Mutating a nanobody against a bacterial glycosyltransferase

The target is a glycosyltransferase family 1 protein from Microbacteriaceae.

Target sequence: MIRLLWRLYHLTPWRQRRLLQRADAVVTVSETTREILRRYKSTTRPIVVVPNAAGEPDEASAALAASLPDRSAARSLVYMGSFMPHKNVESLARAMRLLPDYELHFMSRASDETVEMLRSLAPTAKLVFHQGASDEECRATFARATAVVGTSRDEGFGIPLVEAMSLGTPIVVSDIPIFREVGGDAAVYVDPLSAKGIADGVRVLEDSAVWRKLSARARERAATYSWRTSARALFTLLSEVGRR

Starting nanobody, numbered sequentially rather than by an antibody scheme: QVQLVESGGGLVQAGGSLRLSCAVSGRTFGIYAMGWFRQAPGKEREFVAGISRSGGRTYVADSAKGRFTISRDNAKNSVYLQMDSLKPEDTALYYCAANLLFGPRDAGNIEDYFYWGQGTQVTVSS

In silico complex, binder last:
């Protein structure tokens, strides 16, 4: 019987170790996680990286993005994610003090307490809370934006980043190993603990030549994260493990 | 927009020293990692040295290791290349360049440098 472990990210360390010992192979979503599992010798079994993928953009979002080949002057930033402490949205809000000409769009539902806290950190900033945008609204917002931003101190993969990149939207993200893996040469990397550094990273994208180059790189990189490619890798693994 | 202006080049005897400077204009100097490249006549532009945004990490090409030191002064928006024990093969046009991507293996990737100076000539006589 083939036993595969999928998405170990949310399990406790002792539960992770026990599951890893019983599986025929371990599937993880990133090289970053595979390296962690190998470094701590969490299993002797094969560890295969099967990245998460974004779906291909819908026709409407792709057309919208194509109609906006240079968004360096749009002054629109998007955050797509939860408000958990490790996402460090507080530093992003503080950076908005230095970006009064920008709008920051929060796509997920936020509690009244969270909204109040974020507005208190950036009282003069243009913060827009969509309170649970649909997938279509998110993609349209990505397609109009100067950048998608992410200031997490710790992250599993960052599916919204790949989705934004598929629409030619550059990303401004924390300088952490997983974001380096996802973003490659298509991102602006910032210190997530520096509001000034985050703001400066955003302002780099005001140079149209830089924006256009990173936009093209983002589309190329996003294309490497397809569900077809991930399904093929998983099927190959299942075929190999099944022969044993 | 970022403007880069190199200075400090010139003629020097083998074994001598030069200090190259790069004045960087623009409001975002502190977010850029910086590098020095060089191009000898008839050769491709090659990486010489790189420095992280904070100045905490430096990278030096094997051909210059032990002889060249890169530094930066974020208060003066400047980058420096101290070149000691110069050899005739160090003769080249030296370029300062700004990079947004700076991981452990990114310093020498010429495609990641978005802004370039005009270059300053270094000539090392035997």
């Amino acid at each position: 019987m083939i036993r595969l472990l999928w998405r170990l990210y949310h399990l406790t360390p002792w539960r992770q170790r026990r599951l890893l010992q019983r599986a025929d192979a371990v599937v993880t979503v990133s090289e970053t996680t595979r390296e962690i599992l190998r470094r701590y010798k969490s299993t002797t079994r094969p560890i295969v990286v099967v990245p998460n993928a974004a779906g291909e953009p819908d026709e409407a979002s792709a057309a919208l993005a194509a109609s906006l080949p240079d968004r360096s002057a749009a002054r629109s930033l998007v955050y797509m994610g939860s408000f958990m402490p490790h996402k460090n949205v507080e530093s992003l809000a503080r950076a908005m003090r230095l970006l009064p000409d920008y709008e920051l769009h929060f796509m997920s539902r936020a509690s009244d307490e969270t909204v109040e806290m974020l507005r208190s950190l950036a009282p003069t900033a243009k913060l827009v809370f969509h309170q649970g945008a649909s997938d279509e609204e998110c993609r349209a917002t990505f397609a109009r934006a100067t950048a998608v931003v992410g200031t997490s101190r710790d992250e599993g993969f960052g599916i919204p980043l790949v989705e934004a990149m598929s629409l030619g939207t550059p990303i401004v993200v924390s300088d952490i190993p997983i974001f380096r893996e996802v973003g490659g040469d298509a991102a602006v990397y910032v210190d997530p603990l520096s509001a000034k550094g985050i703001a400066d990273g955003v302002r780099v994208l005001e140079d149209s030549a830089v924006w256009r180059k990173l936009s093209a790189r983002a589309r190329e990189r996003a294309a490497t994260y397809s569900w077809r490619t991930s399904a093929r890798a998983l099927f190959t693994l299942l075929s190999e493990v099944g022969r044993r | 927009q970022v403007q880069l202006v190199e200075s400090g080049g010139g003629l020097v005897q083998a074994g001598g020293s030069l200090r190259l400077s790069c004045a960087v204009s623009g409001r975002t100097f502190g977010i850029y990692a910086m590098g020095w490249f060089r191009q000898a006549p008839g050769k491709e532009r090659e990486f010489v040295a790189g420095i992280s945004r904070s100045g905490g990490r430096t990278y030096v090409a094997d051909s210059a290791k032990g002889r060249f030191t890169i530094s930066r002064d974020n208060a003066k928006n400047s980058v420096y290349l101290q070149m000691d024990s110069l050899k005739p093969e160090d003769t080249a046009l030296y370029y300062c360049a700004a990079n947004l991507l700076f991981g452990p293996r990114d310093a020498g990737n010429i495609e990641d440098y978005f802004y370039w100076g005009q270059g300053t000539q270094v000539t090392v006589s035997s």

Every structure here, and every verdict on how a mutation affects binding, comes from computation rather than measurement.

What happens if the nanobody's CDR3 changes from L to I at position 100?

Prediction: The mutation is tolerated, with about the same rank, and the starting design stays. L100 rests against the target's V204, while I100 touches V210 instead. Trading one hydrophobic contact for another plausibly leaves little net difference.

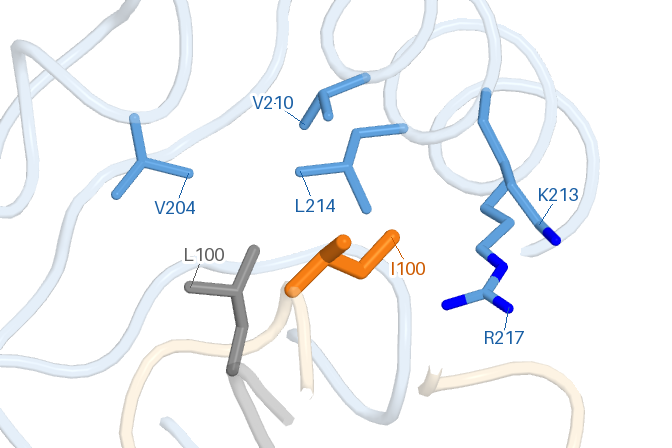
L to I at position 100 near target V204 and V210, with the old side chain gray, the new one orange and target residues blue. These views use one predicted model apiece and draw its polar contacts as dashes; the discussion ignores those that don't recur across predictions.

How about R to V at position 53, in CDR2?

Prediction: This candidate ranks worse and is dropped. R53 forms a salt bridge with the target's D175 and a hydrogen bond to the backbone of Y189, despite lying near the positive R180. The candidate has no reliable modelled pose, but valine's side chain can make neither interaction, which may explain the decline.

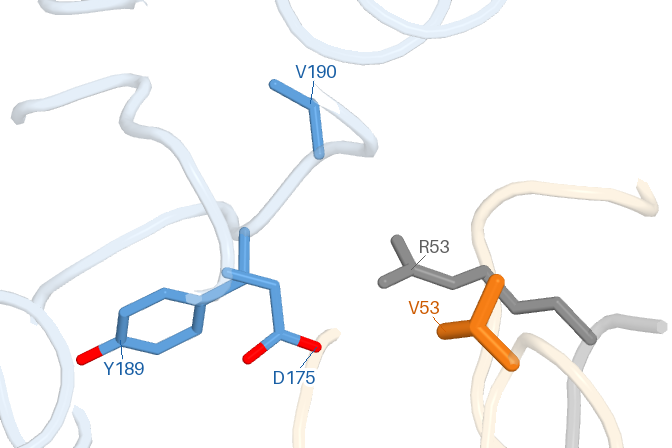
R to V at position 53, with target D175, Y189 and V190.

What does F to I at position 114, in CDR3, do?

Prediction: It underperforms in silico and is not kept. F114 lies against V210, K213 and L214 on a target helix. The candidate cannot be placed with confidence, so we can only infer that isoleucine covers this patch less well than a broad ring.

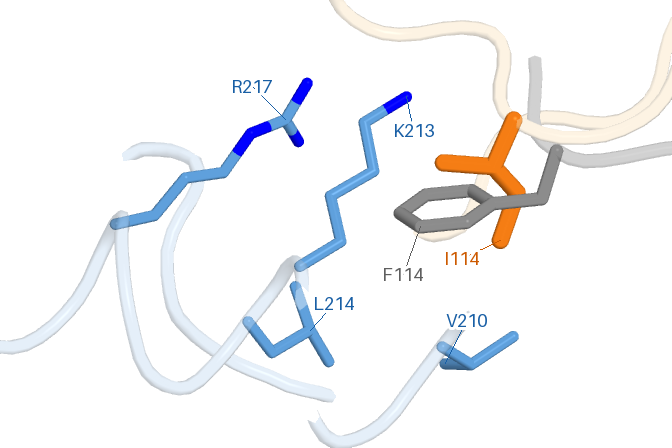
F to I at position 114, with target V210, K213 and L214.

What if CDR3 takes both L to Y at position 100 and L to M at position 101?

Prediction: The pair is predicted to be damaging and is discarded. L100 contacts the target's V204, and L101 contacts its D185 and Y189. With two mutations and no dependable pose, neither can be singled out.

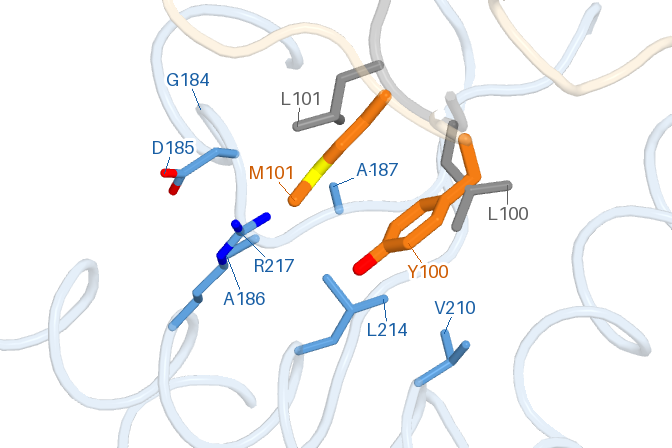
L to Y at position 100 and L to M at position 101, with target D185, V210 and L214.

And L to R at position 100?

Prediction: Predicted affinity is lower, so leucine stays. The model settles on no clear pose. L100 sits against the target's hydrophobic V204, where a charged side chain would probably be costly to shield from water.

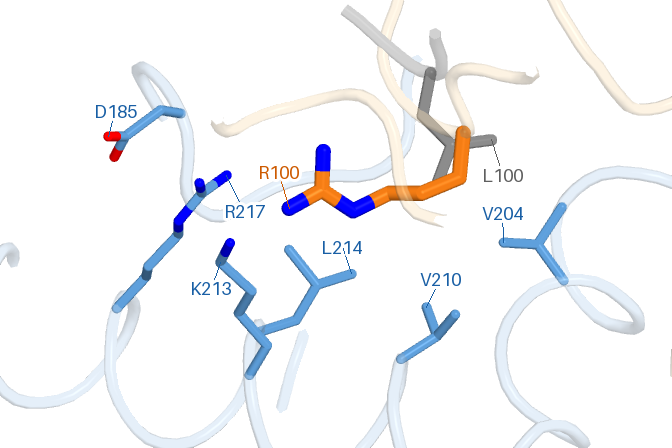
L to R at position 100, with target V204, V210 and L214.

What comes of L to Y at position 101?

Prediction: This candidate ranks far better and becomes the best design so far. L101 touches the target's D185 and Y189, whereas Y101 lies against G184 and Y189. In CDR1, the nanobody's T28 and Y32 also gain contact with target V204. A flat ring may suit the exposed backbone around a glycine, and it seems to help the binder settle elsewhere too.

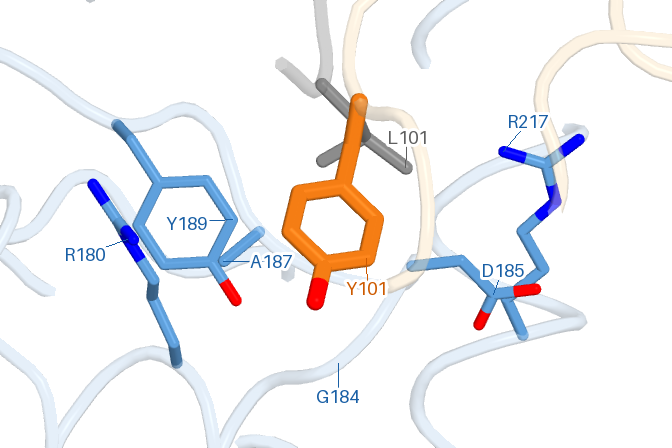
L to Y at position 101, with target G184, D185 and Y189.

With Y101 in place, what about L to T at position 100 plus E to D at position 111, both in CDR3?

Prediction: The combination ranks far worse and is set aside. In the best design so far, L100 touches the target's V204 and L214, and the backbone of E111 hydrogen-bonds to K213. Both replacements are shorter, but without a trustworthy pose the cause remains unclear.

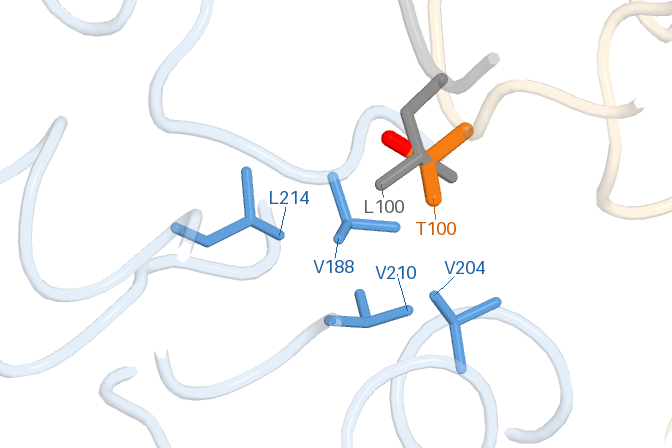
L to T at position 100, with target V188, V204, V210 and L214.

How does I to V at position 31, in CDR1, fare alongside F to I at position 114?

Prediction: Predicted affinity is much lower, and neither mutation is kept. V31 preserves the contacts of I31 with the target's D200, G201 and V204. I114 holds on to target V210 but loses K213. Nearby, the nanobody's E111 moves its backbone hydrogen bond from K213 to R217, and its D112 loses a salt bridge with R217. Position 114 is the likelier culprit, since that mutation also ranks worse alone.

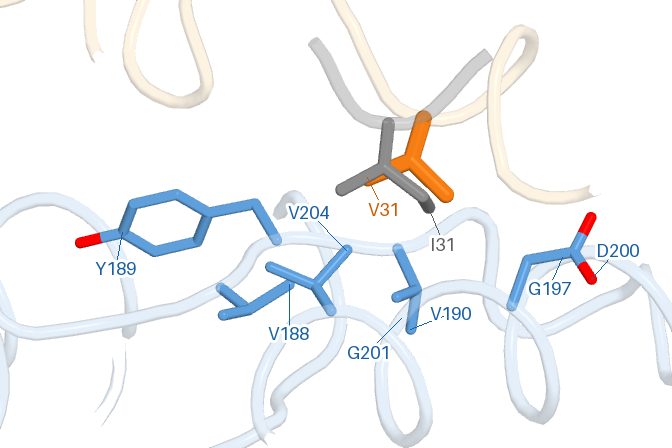
I to V at position 31, with target D200, G201 and V204.

What is the effect of T to V at position 28, in CDR1?

Prediction: The mutation is predicted to be very damaging, so threonine stays. T28 touches the target's D200 and V204, while V28 reaches only D200. The nanobody's I31 loses target G201, its Y32 loses V204, and its R53 moves near the like-charged R180. Valine resembles threonine in shape but has no hydroxyl, so that polar group may help seat CDR1.

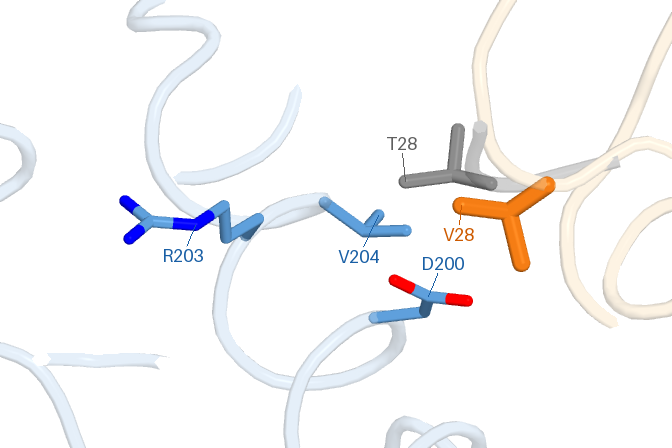
T to V at position 28, with target D200, R203 and V204.

What if F to I at position 114 comes with Y to K at position 115, its CDR3 neighbour?

Prediction: This candidate underperforms in silico and is dropped. I114 keeps the contacts with target V210 and K213. Y115 hydrogen-bonds to target D207 and rests against it and V210, while K115 offers only a salt bridge with D207. The nanobody's Y101, E111 and D112 lose their links to target Y189, K213 and R217, respectively. The new salt bridge does not appear to offset these losses, though lysine's own effect is not isolated.

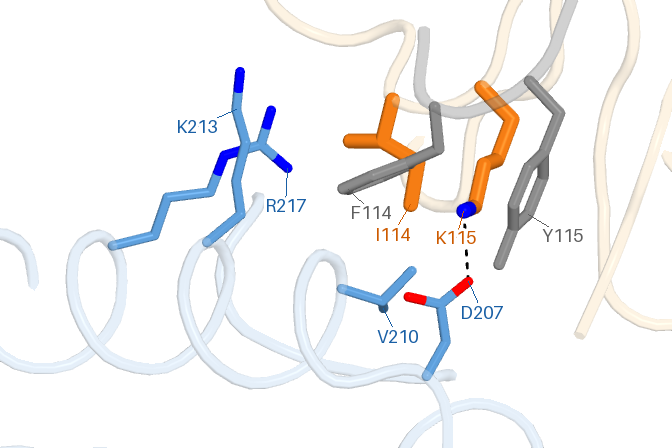
F to I at position 114 and Y to K at position 115, with target D207, V210 and K213.

What about L to D at position 100?

Prediction: It ranks far worse, and leucine remains. No convincing pose emerges, but aspartate would put a negative charge where L100 meets the target's V204 and L214. Together with the arginine result, this suggests that the patch disfavors charge of either sign.

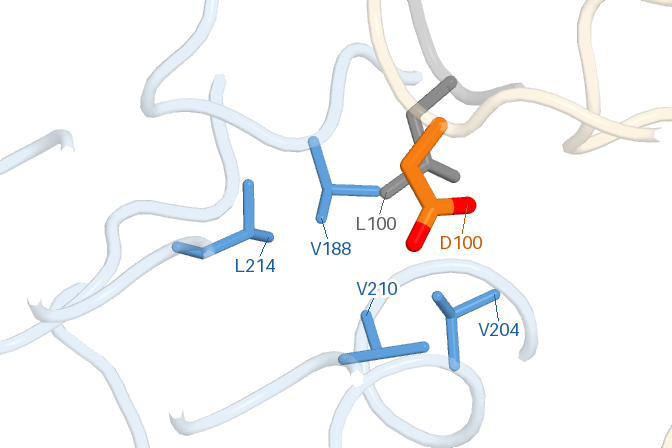
L to D at position 100, with the variant laid onto the earlier design's pose beside target V204 and L214.

How does the design respond to R to L at position 27, in CDR1?

Prediction: Predicted affinity is much lower, and the mutation is discarded. R27 only grazes the target's K196 and D200, and L27 makes no lasting contact. The nanobody's T28 loses target V204, and its I31 loses G201. The faint contacts of R27 do not explain so large a drop, so it may act indirectly by positioning the loop.

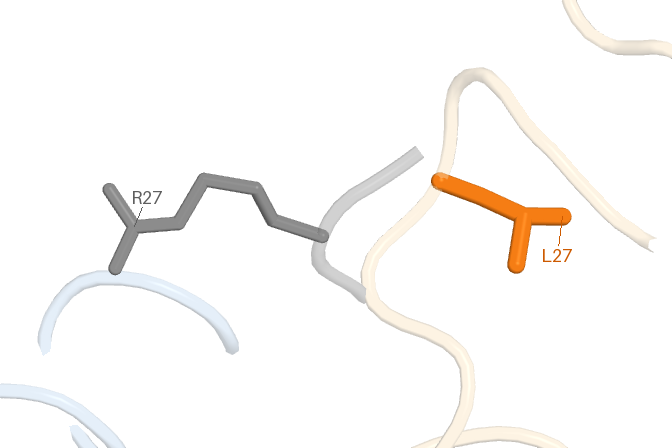
R to L at position 27, with the old binder laid onto the new pose and no target residue close enough to draw.

What happens with E to D at position 111 and D to Q at position 112, in CDR3?

Prediction: The pair is predicted to be advantageous and gives the new best design so far. Before, E111 has a backbone hydrogen bond to target K213, and D112 has a salt bridge with R217. Afterwards, D111 only brushes K213 and R217, and Q112 brushes D185 and R217, while the nanobody's R27 and T28 gain contact with target R203. These contacts do not readily explain the gain. Removing a negative charge near target D185 could help, but neither mutation is tested alone.

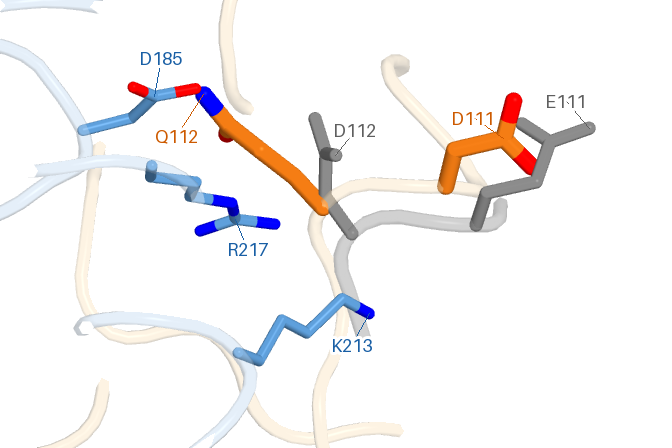
E to D at position 111 and D to Q at position 112, with target D185, K213 and R217.

From there, what about R to L at position 53 with Y to R at position 101?

Prediction: The candidate ranks far worse and is not kept. In the best design so far, R53 hydrogen-bonds to the backbone of target Y189. Y101 hydrogen-bonds to the backbone of target D185 and A187 and leans on D185 and Y189. Both sets of interactions are put at risk, and with the pose uncertain, the loss cannot be divided between the mutations.

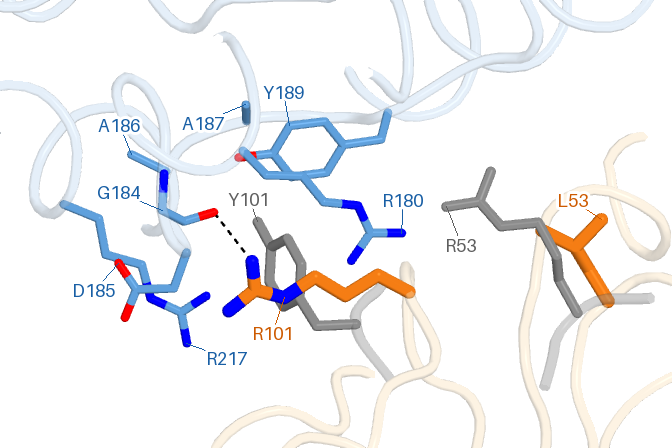
R to L at position 53 and Y to R at position 101, with target D185, A187 and Y189.

What does G to D at position 103, in CDR3, bring?

Prediction: It outperforms the best design so far in silico and takes its place. Neither G103 nor D103 has a persistent contact with the target. Elsewhere, the nanobody's R53 settles against target D175 and V190 and away from R180, although its R57 now approaches R180, and its R27 and T28 stop leaning on R203. The benefit is presumably indirect, perhaps because replacing a flexible glycine steadies the loop.

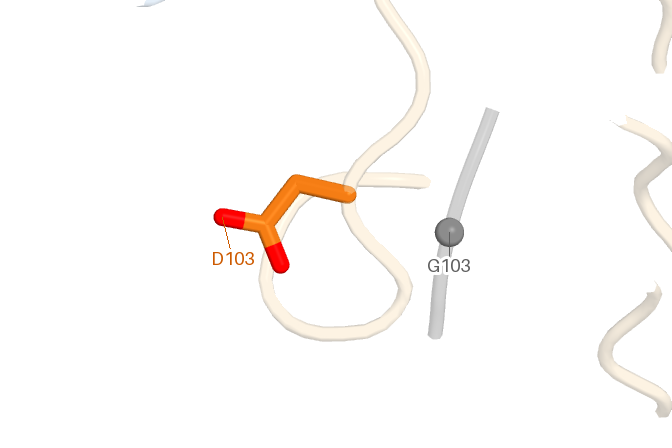
G to D at position 103, with no target residue close enough to draw.

How do R to S at position 53 and F to I at position 114 fare together?

Prediction: Predicted affinity is much lower, and both are dropped. R53 forms a salt bridge with target D175 and touches V190, whereas the short S53 has no stable contact. F114 spans target V210, K213 and L214, but I114 reaches only V210. Either loss could contribute, as both positions also rank worse when mutated alone.

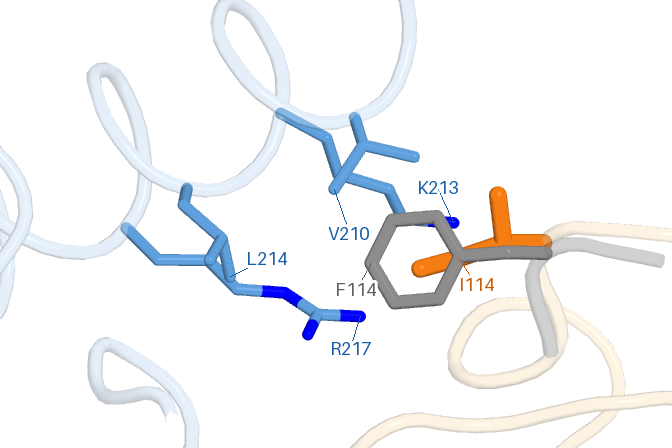
F to I at position 114, with target V210, K213 and L214.

What if I to V at position 31 is combined with L to T at position 100?

Prediction: The pair is tolerated, ranking about the same, and the best design so far stands. V31 again retains the target's D200, G201 and V204. T100 touches target V188 in place of V204 and L214, and the nanobody's R53 gains contact with target D191. Threonine at 100 ranks far worse in its earlier pairing, so its effect seems to depend on the surrounding sequence.

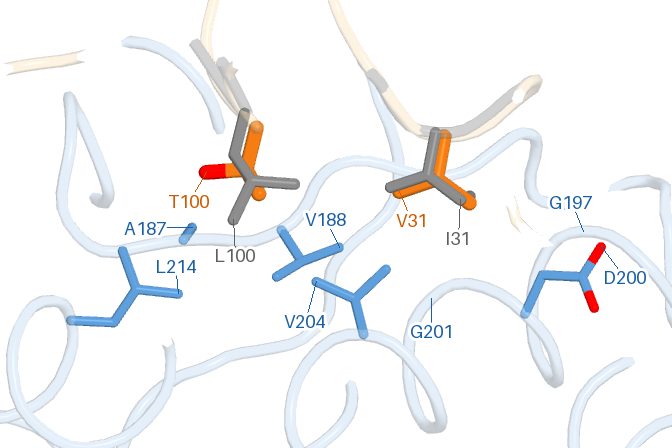
I to V at position 31 and L to T at position 100, with target V188, G201, V204 and L214.

The best design overall carries L to Y at position 101, G to D at position 103, E to D at position 111 and D to Q at position 112. It ranks far better than the start, and its interface is predicted with confidence. In that model, the backbone of D111 hydrogen-bonds to target K213 and R217, and Q112 hydrogen-bonds to target D185 and R217.

Final sequence: QVQLVESGGGLVQAGGSLRLSCAVSGRTFGIYAMGWFRQAPGKEREFVAGISRSGGRTYVADSAKGRFTISRDNAKNSVYLQMDSLKPEDTALYYCAANLYFDPRDAGNIDQYFYWGQGTQVTVSS

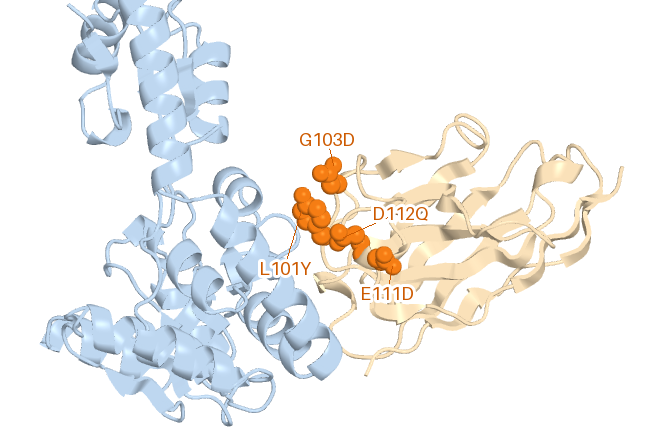
The final complex, with the target pale blue, the nanobody pale orange and the side chains that differ from the start as orange spheres.

For this target, the predictions favor a nanobody that covers the hydrophobic patch of V204, V210 and L214. That means phenylalanine at binder position 114, an aliphatic residue at 31 and an uncharged one at 100, where leucine serves and isoleucine is tolerated. Around the patch, they favor tyrosine at 101 against target G184 and D185, arginine at 53 for target D175, and threonine at 28 beside target D200 and V204. Tyrosine at 115 supplies a hydrogen bond to target D207. D111 and Q112 are favored as a pair, and R27 and D103 are favored despite little direct contact.

The predictions argue against a charge at binder position 100, isoleucine at 114, valine at 28, leucine at 27, and giving up the arginine at 53.